The binder covers a surface of Fusobacteriales methylenetetrahydrofolate reductase that is made of a β-strand, the loops around it and helices on either side. Every gain, loss or tie described here is a computational estimate, and the structures too are computed rather than measured.

The target sequence is: MKNKVEAGTDFLTSQMFFDNDIFIKFKEKAEKLDIKVPLVAGIMPVTNAKQIKRIIELSKCSVPQKLDKLLEKYGDNPESMKKAGIMYASEQIIELLAYGIKGIHIYTMNKPEIAKEIMKNIEFAR

The starting design, a 71-residue minibinder, is: GVEIEFDAATNTAIITYNGNTYPVGLPRAPSSPDRTGVFSFLAMDDDENLYRFRLRRDGDTLTVLSVERLN

Co-folded model of the target and the binder:
């Protein structure tokens, strides 16, 4: 049975997360509350440092040290940040699939070429 | 009340409800009249209260339809 990974579709998602453990813990808590709705992990590719930093500032969401270091190192170089963000999102998805998560959605952020690259990276795990 | 900060350039929003903030990625705006633009997401606050937010996207307008506490 293939794991389901999609981009650009309507569905029920979690709030945004940058740390997979946040999503896994959230899913476990929802299951303990007997919520049977199929929950899809929504992955936001972290490819634009300015946009991600603004989201973090406004929402005060948790950022893993790994991502914070990528933003510090590559954030001022748009091409480097784009490549680093594609790899980060690809690794997020591979790890979630390994944990048995069945539904993954990649937010396109009006840049479908980024989602296309991620889909290529994870093809082996689908 | 629910407050929304929508960023159309990144297709994201920050939802504020009862002093907590929830970043969320958005679906694309509907492209035909028979798509409602309604979507839902689940969010949890620091006290482990679980909420379902129902929203409607209509172009660059985002409307909260309901917030339901699930626990």

Each mutant is compared with its parent, the best design so far, and its replacements carry forward only if it ranks higher.

Does G25L bring about stronger predicted binding than the starting design's? No, it matches that parent. Gly25, in the binder's third strand, makes a backbone hydrogen bond to target Tyr107. Leucine instead rests against target Met16, Met44 and Tyr107, while binder Thr12 loses contact with Met44. The gains and losses may cancel.

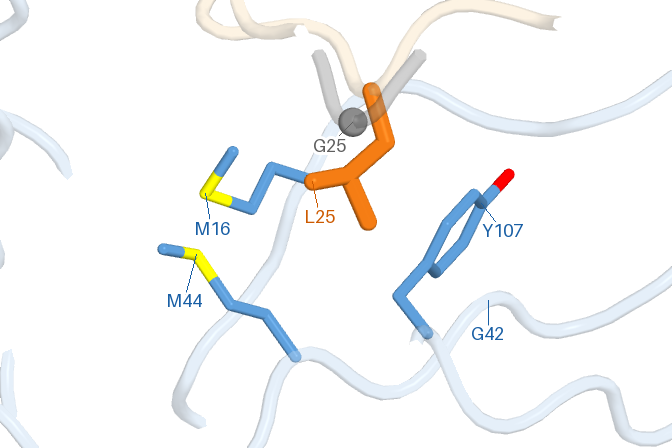
G25L near target Met16, Gly42, Met44 and Tyr107, with the old side chain gray, the new one orange and target residues blue. Throughout, dashed lines are the polar contacts of just the one model drawn; the text goes by what most predictions agree on, which may be fewer bonds.

Suppose T12Y/T21N were present. Would predicted binding be poorer? No, about as good as before. In the binder's second strand, Tyr12 keeps threonine's contact with target Met44, adds Gln51 and Ile55, and hydrogen-bonds to Arg54. In the third strand, Asn21 shifts a hydrogen bond from the backbone of target Ser59 to that of Leu58. Broader contact brings no evident advantage.

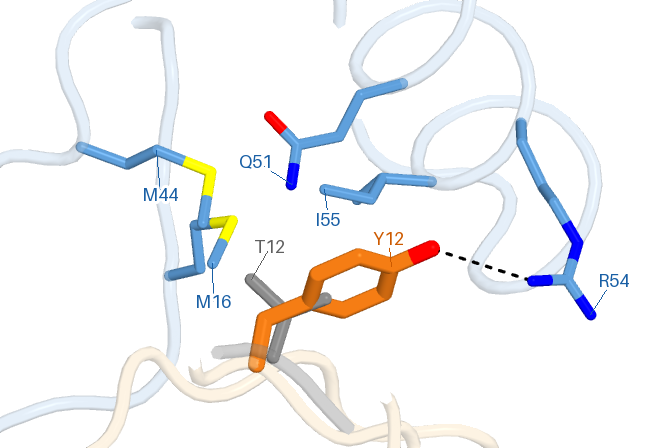
T12Y near target Met16, Met44, Gln51, Arg54 and Ile55.

How should S40A rank against the parent in predicted binding? Above it, so it becomes the parent. Ser40, in the binder's fourth strand, only grazes the target, whereas Ala40 hydrogen-bonds backbone to backbone with target Thr13. Binder Val24 also gains contact with target Gln15, though binder Ala43 loses it and Gly25 loses its hydrogen bond. In this setting, alanine may help the strands pair.

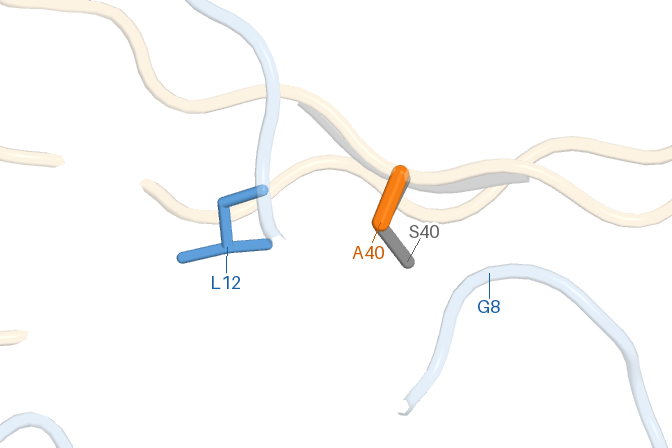
S40A near target Gly8 and Leu12.

Does A40Y/M44Q/E48Q strengthen predicted binding? No, it weakens. Binder Tyr40 retains the backbone pairing and reaches target Glu6, Thr9 and Leu12. However, binder Gln44 loses methionine's packing against target Lys29, and Gln48 offers that lysine a hydrogen bond in place of a salt bridge. A looser hold on this helix could be responsible, but the three effects are not separated.

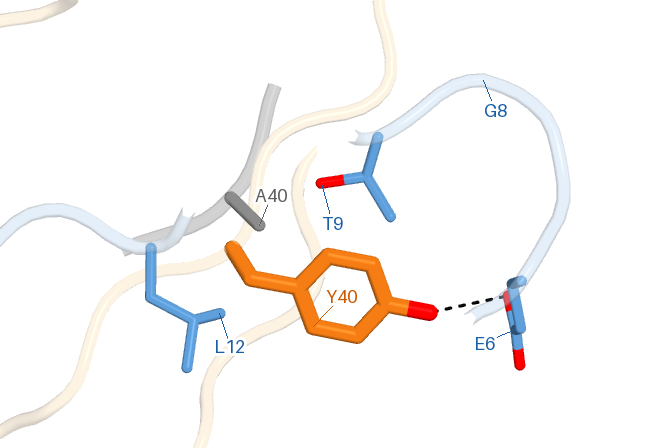
A40Y near target Glu6, Gly8, Thr9 and Leu12.

With T10F/V24I, would the design be expected to bind more poorly? No, better, and both replacements are kept. Phe10, in a binder loop, lies against target Gln51 as threonine does, and Ile24, in the third strand, preserves valine's contact with target Gln15. Larger nonpolar side chains may fill the same sites more fully, though neither can be credited alone.

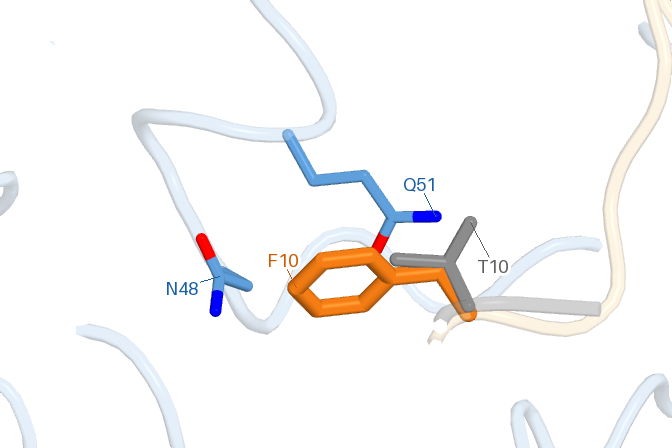
T10F near target Asn48 and Gln51.

Where should R35A/L70F rank in modelled binding? Below the parent. Binder loop position 35 has no lasting target contact with either side chain. Near the binder's end, Leu70 only brushes target Leu33 and Ile35, while Phe70 settles against Ile35. Since contact increases, the interface does not explain the decline.

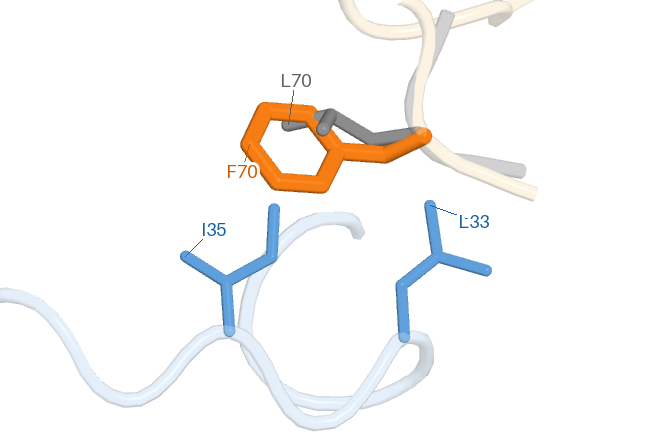
L70F near target Leu33 and Ile35.

Does G25L give stronger predicted binding than the present parent's? No, binding weakens greatly. Binder Gly25 sits just within reach of target Met16, Met44 and Tyr107, and leucine presses against these and Gly42. Because the starting design tolerates this replacement, the interface as now seated may have less room for it.

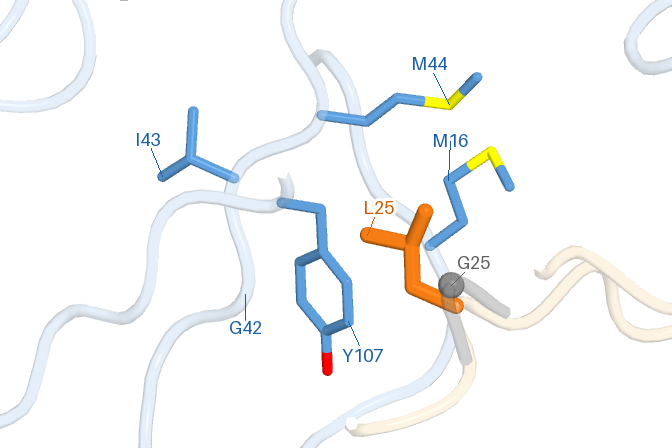
G25L near target Met16, Gly42, Ile43, Met44 and Tyr107.

Suppose the parent carried E48N. Would it be a poorer binder? Yes, it is predicted to be. Glu48, in the binder's fifth strand, forms salt bridges with target Lys25 and Lys29. The shorter, neutral asparagine manages only a hydrogen bond to Lys29. This lone replacement suggests that charge and reach matter here, in line with the decline of the mutant containing E48Q.

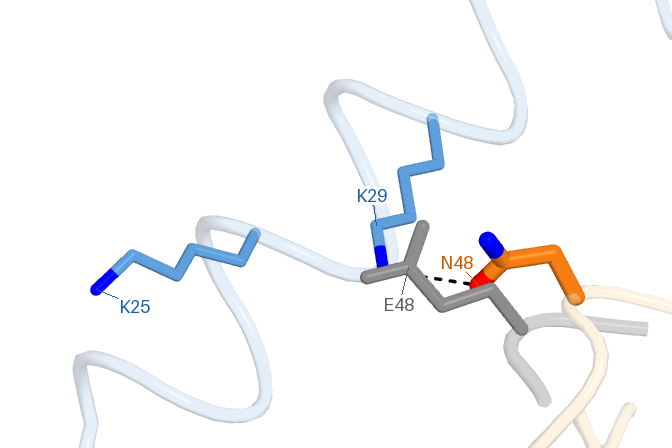
E48N near target Lys25 and Lys29.

How should Y22F/L26V/F41Y rank in predicted binding? Above the parent, and all three carry forward. Binder positions 22 and 26 still only skim target Gln15 and Tyr107, respectively. In the fourth strand, Tyr41 lies against target Thr13, which phenylalanine hardly reaches. Hydrogen bonds also form from binder Asn11 to target Asn110 and from the binder's Gly25 backbone to target Tyr107. The fit may improve as a whole, with no single cause established.

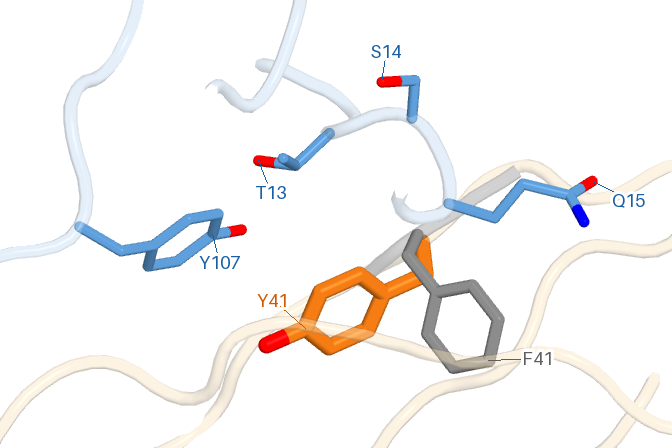
F41Y near target Thr13, Ser14, Gln15 and Tyr107.

Does G25L strengthen the computed binding of this new parent? No, it weakens it sharply. Leucine again meets target Met16, Gly42, Met44 and Tyr107, but the newly formed hydrogen bonds to Tyr107 and Asn110 disappear, and binder Leu42 leaves target Leu39. Bulk here seems to disturb the fit at distant sites.

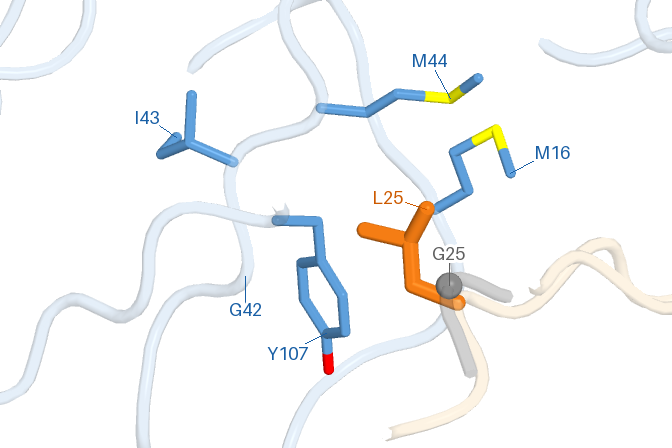
G25L beside target Met16, Gly42, Ile43, Met44 and Tyr107.

If A43V were present, would predicted binding suffer? No, it improves, and this mutant becomes the parent. Both side chains, in the binder's fourth strand, touch target Gln15. Binder Pro33 gains contact with target Phe11, although the backbone hydrogen bonds from binder Gly25 to target Tyr107 and from binder Leu42 to Gln15 are lost. Valine's larger surface and preference for strands may outweigh those losses.

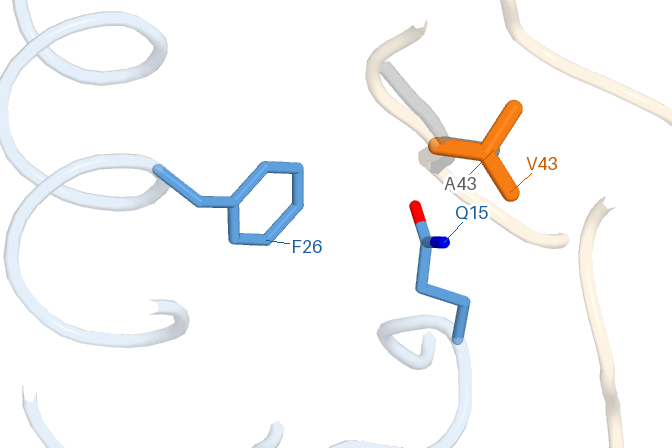
A43V near target Gln15 and Phe26.

Where should A9K rank in expected binding? Level with the parent. This binder loop residue hydrogen-bonds to target Asn110 through its backbone, which alanine and lysine share, so the side chain probably matters little.

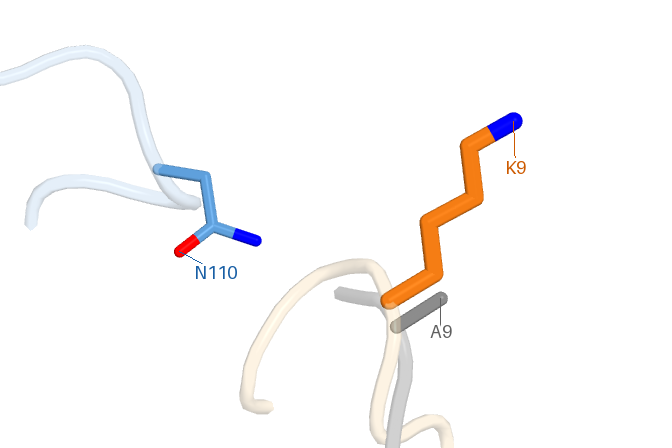
A9K near target Asn110.

Does V38M/R54H bring about stronger predicted binding? No, binding weakens. In the binder's fourth strand, Met38 reaches target Gly8, where valine has no stable contact, and position 54, in the fifth, stays off the target. Among other shifts, binder Ile14 loses target Ser59 and binder Pro33 loses target Phe11. Contacts are gained too, so the cause is unclear.

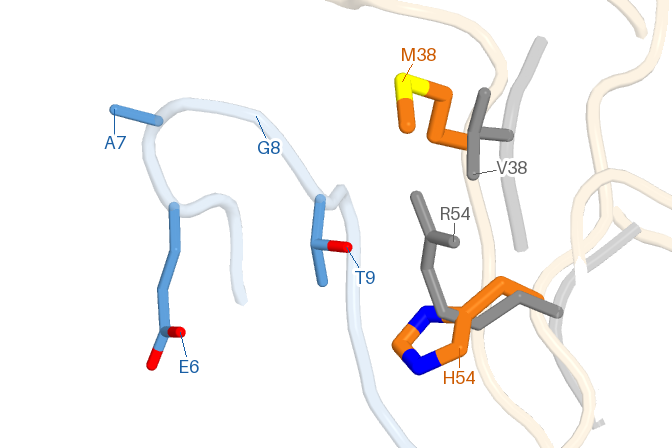
V38M/R54H near target Glu6, Ala7, Gly8 and Thr9.

Suppose D34S/A40S were introduced. Would modelled binding be poorer? No, about the same. Binder loop position 34 makes no persistent target contact either way, and Ser40 keeps the backbone pairing with target Thr13. Alanine's earlier advantage thus appears to depend on context, unless D34S masks a loss.

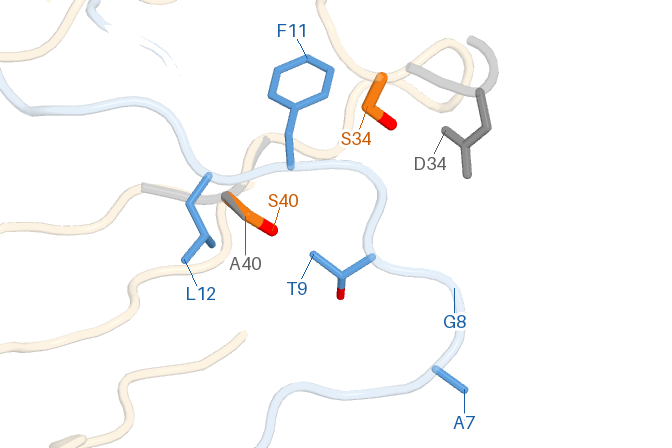
D34S/A40S near target Ala7, Gly8, Thr9, Phe11 and Leu12.

How should F10Q/R54Y rank in predicted binding? Level with the parent. Binder Phe10 by now lies against target Asn48, Gln51, Ile55 and Met109, and glutamine trades this packing for a hydrogen bond to Gln51. Binder Tyr54, unlike arginine, reaches target Val5 and Thr9. A gain at one site may offset a loss at the other.

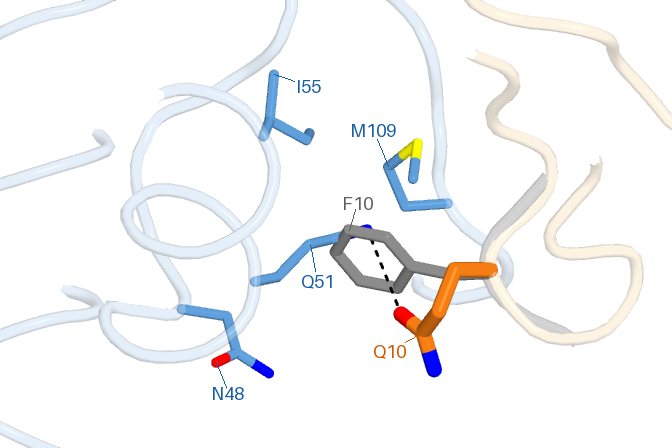
F10Q near target Asn48, Gln51, Ile55 and Met109.

Does V64P strengthen predicted binding? No, it matches the parent's. Neither valine nor proline at this position in the binder's sixth strand engages the target. Binder Ile14 loses contact with target Ser59, at no apparent cost.

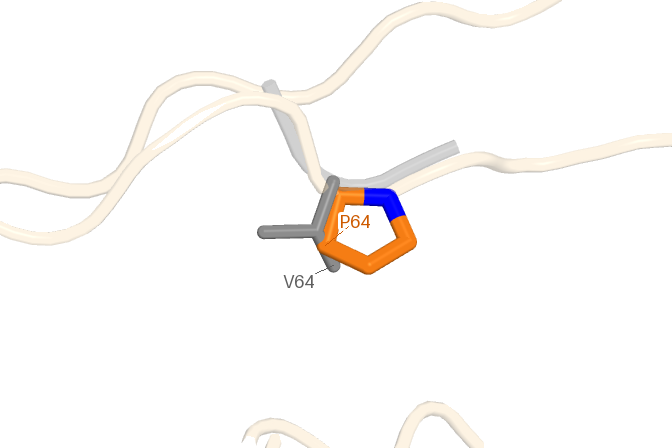
V64P, with no target residue close enough to be drawn.

The best design overall is the A43V mutant, which carries T10F/Y22F/V24I/L26V/S40A/F41Y/A43V and is predicted to bind far better than the start.

Its sequence is: GVEIEFDAAFNTAIITYNGNTFPIGVPRAPSSPDRTGVFAYLVMDDDENLYRFRLRRDGDTLTVLSVERLN

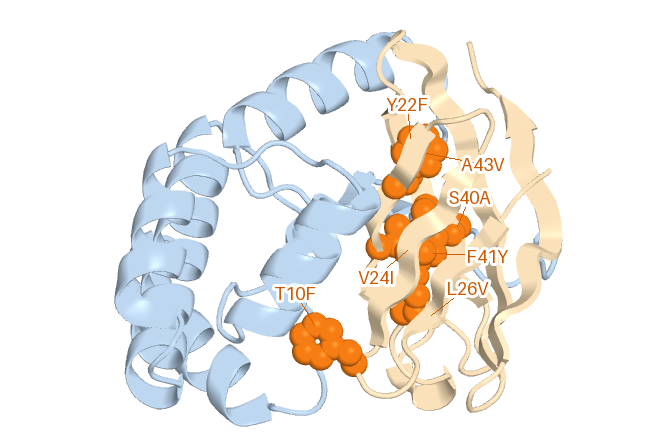
The final complex, with the target pale blue, the binder pale orange and side chains that differ from the start as orange spheres.

The predictions favor a binder that pairs its backbone with the target's, through binder positions 40 and 42 at target Thr13 and binder Pro23 at target Met16. Around that pairing, the best design has a small residue at 40, tyrosine at 41, and β-branched nonpolar side chains at 24 and 43 against target Gln15. The evidence for Val43 is direct, whereas Ile24 and Tyr41 arrive with other replacements.

On one flank, the binder's nonpolar Leu42, Met44 and Leu50 cover target Phe26, and glutamate is favored at binder position 48, facing target Lys25 and Lys29. On the other, binder Phe10, Thr12 and Ile14 cover the target helix from Gln51 to Ser59, and binder Glu5 pairs with target Arg54, though positions 10 and 12 appear to allow alternatives. The predictions argue for keeping glycine at binder position 25, and against putting leucine's bulk there, neutralizing Glu48, or assuming that a larger side chain helps simply because it touches more of the target.